Scientist: The target is Proteinase inhibitor I42 chagasin domain-containing protein, from unclassified Gammaproteobacteria: MMLKKLIQFSTLFFIFSSILFASQTKSAITTKNDLYTERSLNIVVTKAHPEFTLQLKSNPTTGYSWFLREYSRNLIKPLKHSYQKSVGNLIGAPGYELWTFQVNPAGFVVPQHTTIRMIYARPWQGIDNSTQLVFRVTML

The starting nanobody, numbered sequentially, is: QVQLVESGGGLVRTGGSLRLSCAASGSLFSGTEIKWYRQAPGLQREWIATINPDGSTYYASSVEGRFTGSRENEETVYLYLNNLEPEDTAVYYCEVMSFEREGFYWGQGTQVTVSS

Co-folded model of the target and the binder:
């Protein structure tokens, strides 16, 4: 008569299931739209997608351009600033300035908000007759 | 202090060419567009060219096909002025909104004079 030891398979199965469940929480979230305009002043960023781009109407033939006036340097870093003509625009017609930002790791320590102030002005005229936009950046 | 310095202006005859330079110390140009403006006597300052970080360029219609902008490196940008006309007579300025130095920078300008 052989006595079979039948007592030690249930605990290993439980530990294996817990490890597999915890490892699946890192799925990349693909955002469809990290592009914001004069009509979309509320920006939401996550640690997985910390970059966003402002697309702002700009007509350099008027001498006006966008300026980064005010932002939280400890939370947000500007990365890139460029000009793009719209496809099919006539010569001298308005295009767009693209302003790309990245939220620093400090922005994701807790859920919080900050602002970015953009000014549309002529460099030699200062802020007189400027247009201002204030974007609210929510970091989750 | 970091500054922009425009250079390469001078007196040329109609049909002549010049190369303007915009030089900065430090990484003033990193990640941002650089713009060229000019101001003729009695006129408003006029945008003439934009040079993007990727080297792509856009021009005002008055200079398109005659002027060419390029980035040499993170400290120097050129504007090539070809087939110059008397109407191109102006002080030429470069301009940048710098991220690294945080702020708006332009130089004293360089005079271009085109004689007939």
């Amino acid at each position: 008569m052989m006595l079979k030891k039948l007592i030690q398979f249930s605990t290993l199965f439980f530990i294996f299931s817990s490890i597999l469940f915890a490892s699946q929480t890192k799925s990349a979230i693909t955002t469809k739209n990290d592009l914001y305009t004069e009509r979309s002043l509320n920006i939401v960023v996550t640690k997985a997608h910390p970059e966003f781009t402002l697309q702002l109407k700009s007509n350099p033939t008027t001498g006006y351009s966008w300026f980064l006036r005010e932002y939280s340097r400890n939370l947000i870093k500007p990365l890139k600033h460029s000009y793009q003509k719209s496809v099919g625009n006539l010569i001298g017609a308005p295009g767009y300035e693209l302003w790309t930002f990245q939220v620093n790791p400090a922005g994701f320590v807790v859920p919080q908000h900050t602002t970015i102030r953009m000014i549309y002005a002529r460099p030699w005229q200062g802020i007189d007759n400027s247009t201002q936009l204030v974007f609210r950046v929510t970091m989750l | 202090q970091v500054q922009l310095v425009e250079s390469g202006g001078g007196l040329v005859r109609t049909g002549g060419s010049l190369r303007l330079s915009c030089a900065a110390s430090g990484s003033l140009f990193s990640g941002t567009e650089i713009k060229w403006y000019r101001q003729a006597p009695g006129l408003q300052r006029e945008w003439i060219a934009t040079i993007n970080p990727d080297g792509s360029t856009y021009y005002a219609s008055s200079v398109e096909g005659r002027f060419t902008g390029s980035r040499e490196n993170e400290e120097t940008v050129y504007l090539y002025l070809n087939n110059l006309e008397p109407e191109d007579t102006a002080v030429y300025y470069c301009e940048v909104m710098s991220f690294e130095r945080e702020g708006f920078y332009w130089g004293q300008g360089t005079q271009v004079t085109v004689s007939s």

Colleague: All structures and binding effects here are computed predictions, not experimental findings.

Scientist: The first design has p.Asn52Asp and p.Met97Phe. In CDR2, Asn52 contacts target Ser82 and Tyr83, hydrogen-bonding to the latter's backbone; in CDR3, Met97 touches target Trp99. What happens?

Colleague: Predicted affinity decreases sharply, and no reliable pose emerges. The added charge or the rigid ring may fit poorly. The starting nanobody remains the running best.

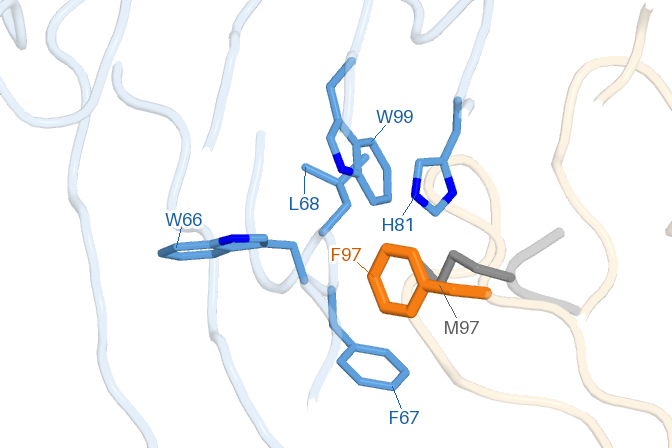
p.Met97Phe overlaid on the earlier pose near target Phe67, Leu68 and Trp99, with old side chains gray, new orange and target residues blue. The close-ups each come from a single predicted structure, whose polar contacts are dashed; the discussion ignores those that don't recur across predictions.

Scientist: What about p.Asn52Arg with p.Phe104Trp? CDR3's Phe104 rests against target Phe67 and Pro123.

Colleague: There is a large decrease in predicted affinity, with no dependable pose. Both replacements are bigger, so crowding is possible.

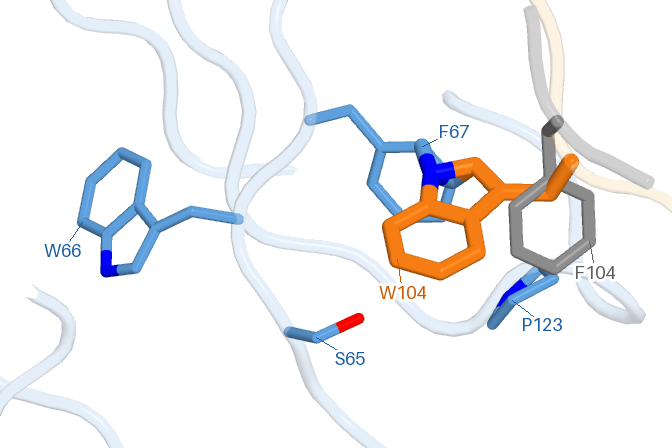
p.Phe104Trp beside target Phe67 and Pro123.

Scientist: Next are p.Lys35Arg and p.Phe99Leu. CDR1's Lys35 hydrogen-bonds to target Ser65, while CDR3's Phe99 covers target Pro78 through His81, plus Trp99.

Colleague: Predicted affinity increases, making this the running best. Arg35 keeps the Ser65 bond and adds a salt bridge to target Glu97, while Leu99 retains the patch except Trp99. Arginine's broad charged tip plausibly serves both partners, though neither mutation is tested alone.

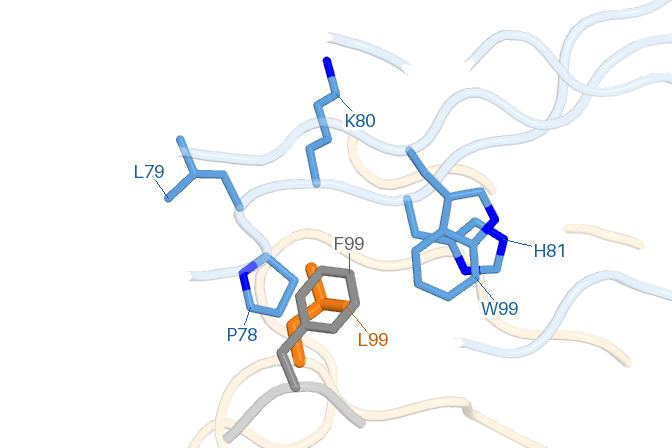
p.Phe99Leu with target Pro78 through His81 and Trp99.

Scientist: On that background, how do p.Pro53Tyr and p.Leu99Tyr fare? CDR2's Pro53 touches target Lys80 and Ser82, and Leu99 lies along Pro78 through His81.

Colleague: Predicted affinity decreases steeply. The pose shifts, putting Tyr53 on target Pro78 and Tyr99 by Leu68, Arg69 and Tyr71. Binder residues 31 to 33 lose hydrogen bonds to target His81, suggesting that the rings pull CDR1 out of alignment.

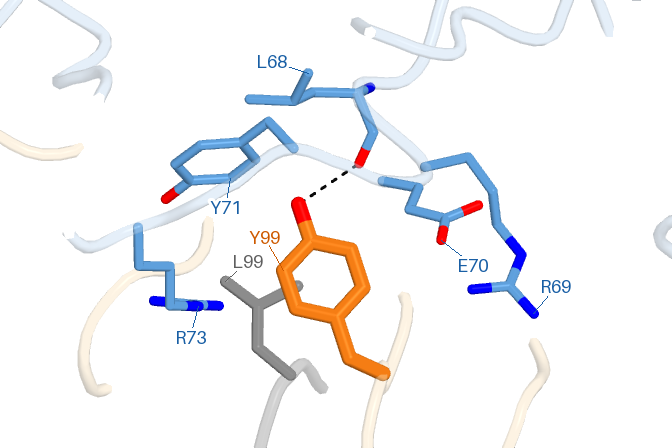
p.Leu99Tyr near target Leu68, Arg69 and Tyr71, with the old binder overlaid on the new pose.

Scientist: And p.Thr32Ile with p.Leu99Ile, from the same leucine? CDR1's Thr32 hydrogen-bonds to target His81.

Colleague: The decrease in predicted affinity is large. Ile32 has no hydroxyl and only grazes His81, while Ile99 keeps just target Pro78. Both the lost bond and isoleucine's branching nearer the backbone could matter.

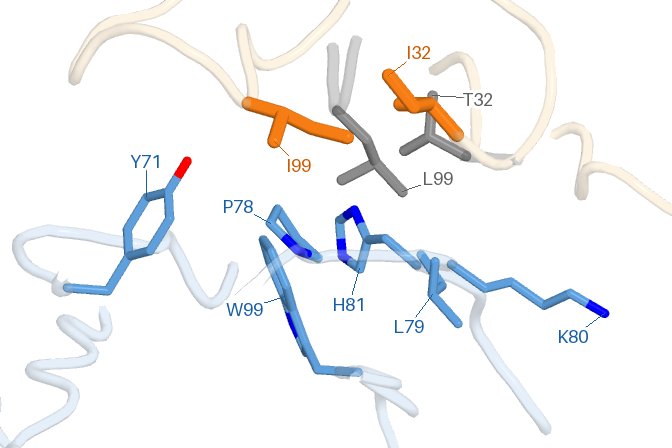
p.Leu99Ile and p.Thr32Ile around target Pro78 and His81.

Scientist: Consider p.Gly31Lys and p.Arg35Ser. CDR1's Gly31 bonds backbone to backbone with target His81, and Arg35 engages target Ser65 and Glu97.

Colleague: Predicted affinity decreases greatly, and the placement is uncertain. Serine is short and neutral, so it cannot replace the salt bridge; lysine may also disturb the loop.

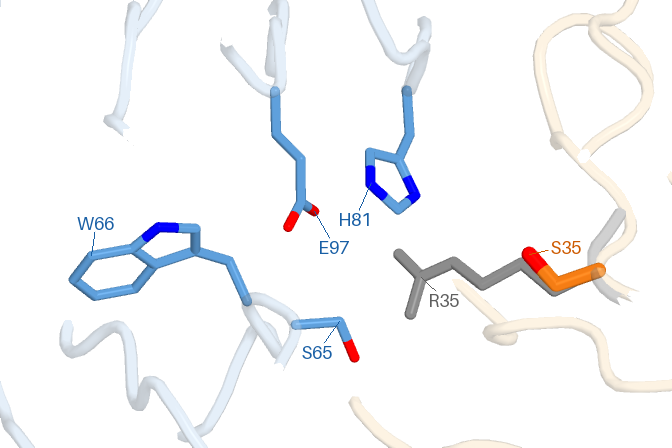
p.Arg35Ser overlaid on the earlier pose near target Ser65 and Glu97.

Scientist: What if p.Gly31Ser accompanies p.Asn52Phe, changing residues that bond to the backbones of target His81 and Tyr83?

Colleague: A steep decrease in predicted affinity follows. The nanobody docks differently, with Ser31 brushing target Arg73 and Phe52 against Pro78, His81 and Trp99. Phenylalanine lacks asparagine's hydrogen-bonding amide, which may help unseat the original arrangement.

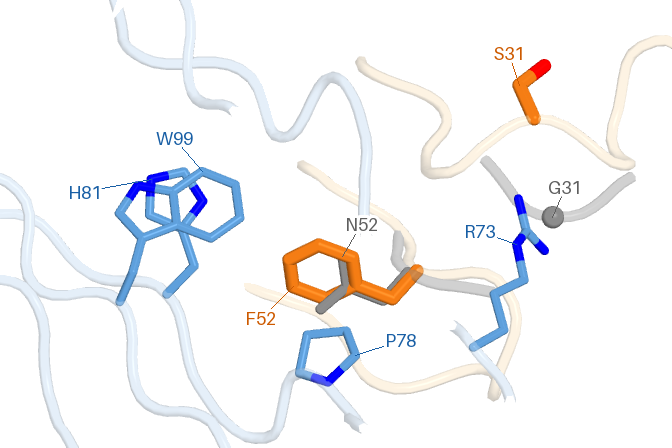
p.Asn52Phe and p.Gly31Ser near target Arg73, Pro78, His81 and Trp99, with the old binder overlaid on the new pose.

Scientist: How about p.Gly31Asp and p.Thr32Arg, both at residues bonded to target His81?

Colleague: Predicted affinity decreases substantially. Asp31 preserves the backbone bond and touches target Lys80, but Arg32 hardly meets His81, and binder Leu99 loses Leu79 and Lys80. As with isoleucine, losing threonine's hydrogen bond is a plausible contributor.

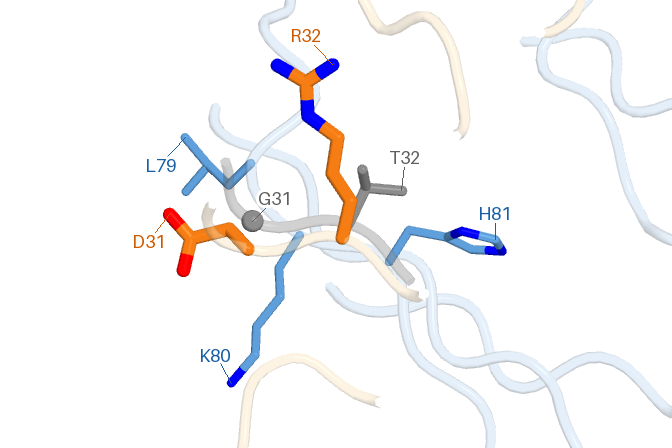
p.Gly31Asp and p.Thr32Arg beside target Leu79, Lys80 and His81.

Scientist: Then come p.Gly31Tyr, at the same His81 contact, and p.Arg35Asp, at the bridge to target Glu97.

Colleague: Predicted affinity decreases heavily, with no trustworthy pose. Aspartate would put negative charge near Glu97, where repulsion is likely, and tyrosine may be hard to accommodate in glycine's place.

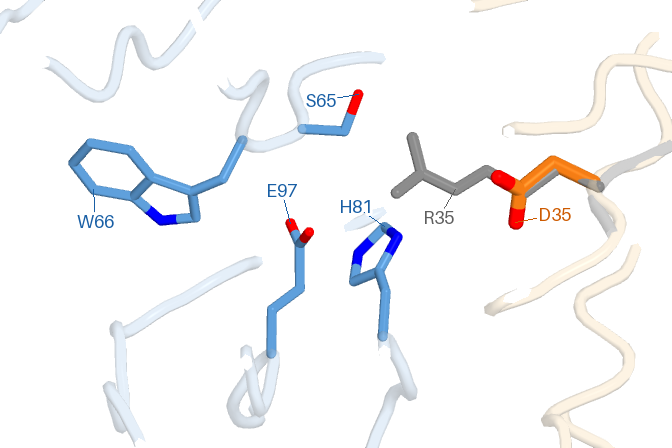
p.Arg35Asp overlaid on the earlier pose near target Ser65 and Glu97.

Scientist: What do p.Glu102Val and p.Phe104Tyr do? CDR3's Glu102 hydrogen-bonds to target Tyr71 and forms a salt bridge with Arg73; Phe104 contacts target Phe67 and Pro123.

Colleague: Predicted affinity is essentially unchanged, so the running best stands. Val102 settles against target Leu68 and Tyr71. Tyr104 keeps the old packing and adds hydrogen bonds to target Ser65 and the Trp66 backbone. These gains may offset the lost glutamate interactions.

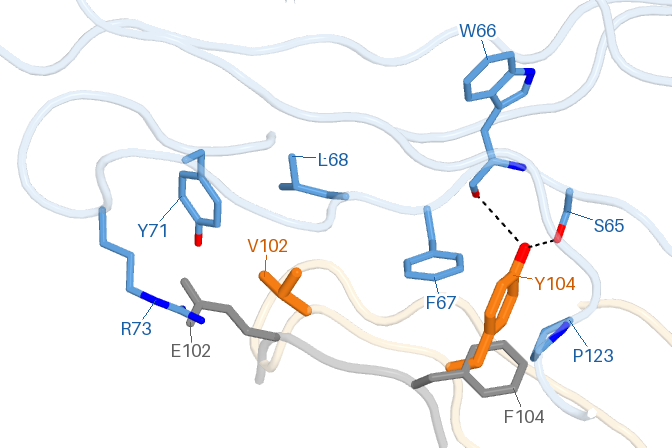
p.Phe104Tyr and p.Glu102Val among target Ser65, Phe67, Leu68, Tyr71 and Arg73.

Scientist: Take p.Glu33Gln with p.Leu99Phe, restoring the ring on target Pro78 through His81. CDR1's Glu33 bonds to His81 through backbone and side chain, touches target Ser82, and sits near the like-charged Glu97.

Colleague: Predicted affinity decreases. Gln33 keeps the His81 bonds but loses Ser82, while Phe99 regains target Trp99. Removing the repulsion would be expected to help, so the contacts don't readily explain this.

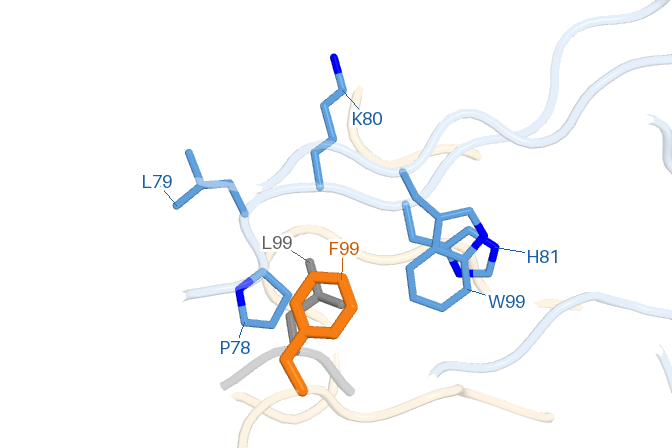
p.Leu99Phe with target Pro78 through His81 and Trp99.

Scientist: And p.Glu33Thr, at that site by His81, with p.Tyr58Trp? CDR2's Tyr58 leans on target Tyr83 and Lys85.

Colleague: Predicted affinity holds about level, and neither mutation is kept. Thr33 preserves the bonds and packing without the charge, and Trp58 touches the same partners as tyrosine. Both appear to be workable substitutes.

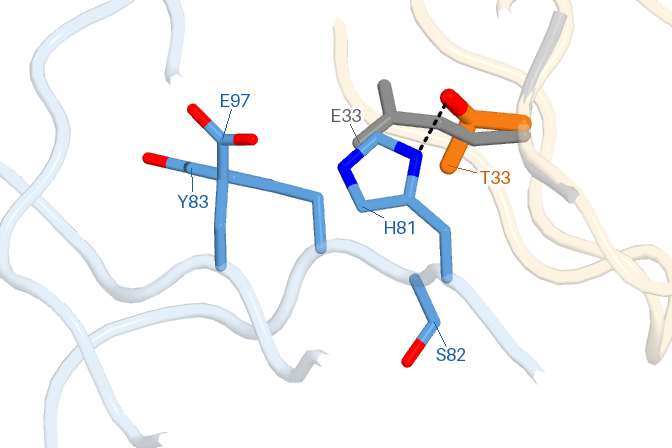
p.Glu33Thr near target His81, Ser82 and Glu97.

Scientist: What follows from p.Arg35Asn and p.Leu99Arg? The old residues engage target Ser65 and Glu97, and Pro78 through His81, respectively.

Colleague: Predicted affinity decreases dramatically, and the pose is unresolved. Asparagine cannot form the salt bridge, and Arg99 would bring positive charge to a partly nonpolar patch that includes target Lys80. Either could be responsible.

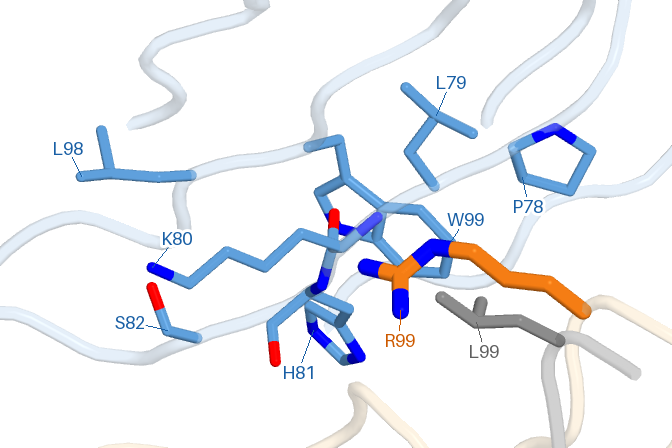
p.Leu99Arg overlaid on the earlier pose near target Pro78, Lys80 and Trp99.

Scientist: Now p.Pro53Asp and p.Glu95Asp. Pro53 meets target Lys80 and Ser82, while CDR3's Glu95 only skims target Pro123.

Colleague: Little changes in predicted affinity, and the running best stays. Neither aspartate makes a lasting contact, though binder Glu33 regains a bond to the target's Tyr83 backbone. The proline's packing seems dispensable.

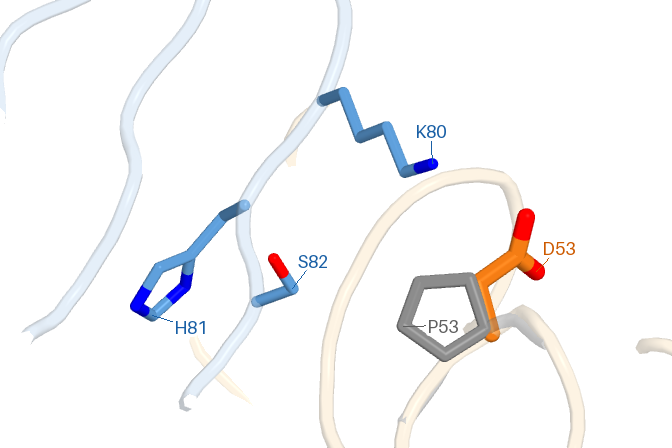
p.Pro53Asp beside target Lys80, His81 and Ser82.

Scientist: How about p.Glu33Ile and p.Leu99Trp, where both old residues contact target His81?

Colleague: Predicted affinity stays roughly the same, so these are not carried forward. The pose differs, however: Ile33 takes over target Pro78 through His81 and Trp99, while the binder's Trp99 moves to target Arg73. Refilling the patch may compensate, but this says little about either residue's fit in the original pose.

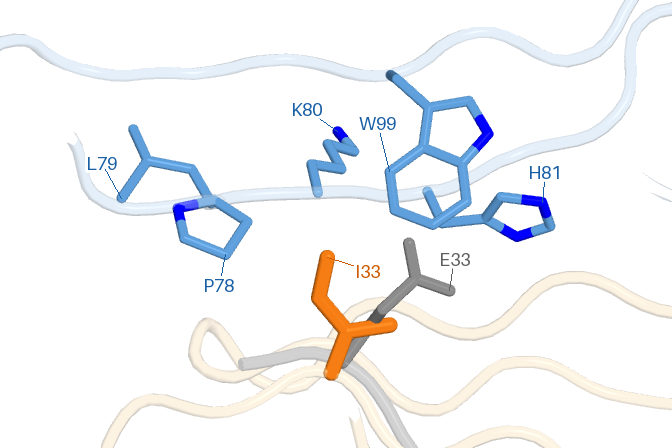
p.Glu33Ile on target Pro78 through His81 and Trp99, with the old binder overlaid on the new pose.

Scientist: What of p.Glu33Asn and p.Phe104Ile? Glu33 bonds to target His81 near Glu97, and Phe104 rests on target Phe67 and Pro123.

Colleague: Predicted affinity increases, giving a new running best. Asn33 keeps only the backbone bond to His81, and Ile104 retains both partners. Binder Leu99, Glu102 and Trp106 gain packing against target Trp99, Tyr71 and Pro123, respectively. Smaller side chains may let the surfaces settle together. Charge removal alone is an insufficient explanation, since the other neutral replacements at 33 bring no gain in their pairings.

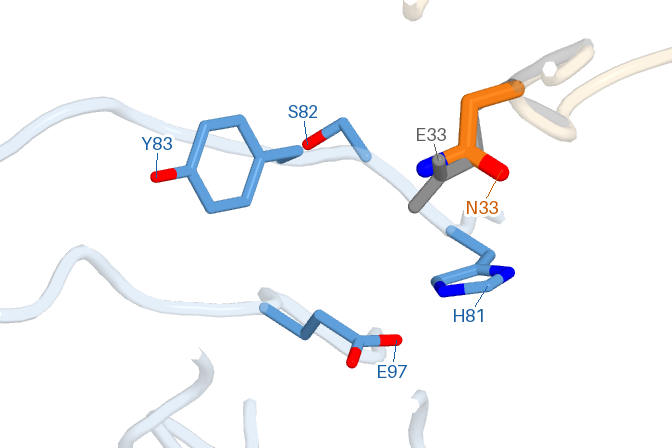
p.Glu33Asn near target His81, Ser82 and Glu97.

Scientist: Which design is best overall?

Colleague: That last one, combining p.Glu33Asn, p.Lys35Arg, p.Phe99Leu and p.Phe104Ile. Its modelled interface is confident, and its predicted affinity exceeds the starting nanobody's: QVQLVESGGGLVRTGGSLRLSCAASGSLFSGTNIRWYRQAPGLQREWIATINPDGSTYYASSVEGRFTGSRENEETVYLYLNNLEPEDTAVYYCEVMSLEREGIYWGQGTQVTVSS

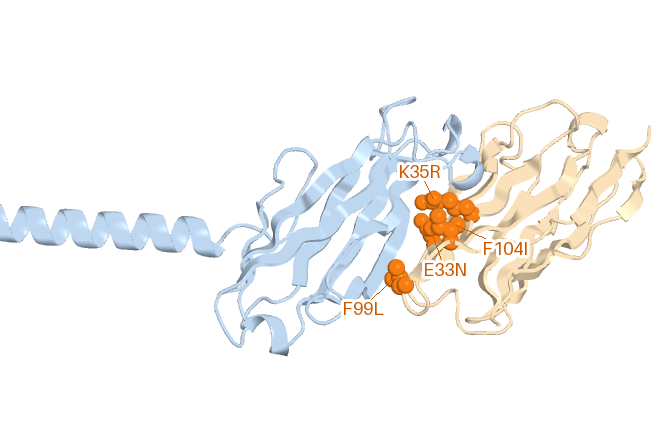
The final complex, target pale blue and binder pale orange, with side chains that differ from the start as orange spheres.

Scientist: So what does this target want from a binder?

Colleague: The predictions favor CDR1 held against target His81 by the backbones of Gly31 and Asn33 and the hydroxyl of Thr32. They favor arginine at 35, reaching target Ser65 and Glu97, and asparagine at 52, bonding to the target's Tyr83 backbone.

In CDR3, they favor moderately sized nonpolar side chains: Met97 on target Phe67, Leu68 and Trp99, Leu99 on the Pro78 patch, and Ile104 on Phe67 and Pro123. The framework, never varied, contributes Trp47 against target Pro60 and Thr61, and Tyr37, Arg45 and Trp106 against Trp124. Binder positions 53, 58, 95 and 102 tolerate some change.

The predictions argue against replacing Gly31, Thr32 or Asn52, against short neutral or acidic residues at 35, and against tyrosine, isoleucine or arginine at 99. Because every design pairs two mutations, these remain inferences about individual positions.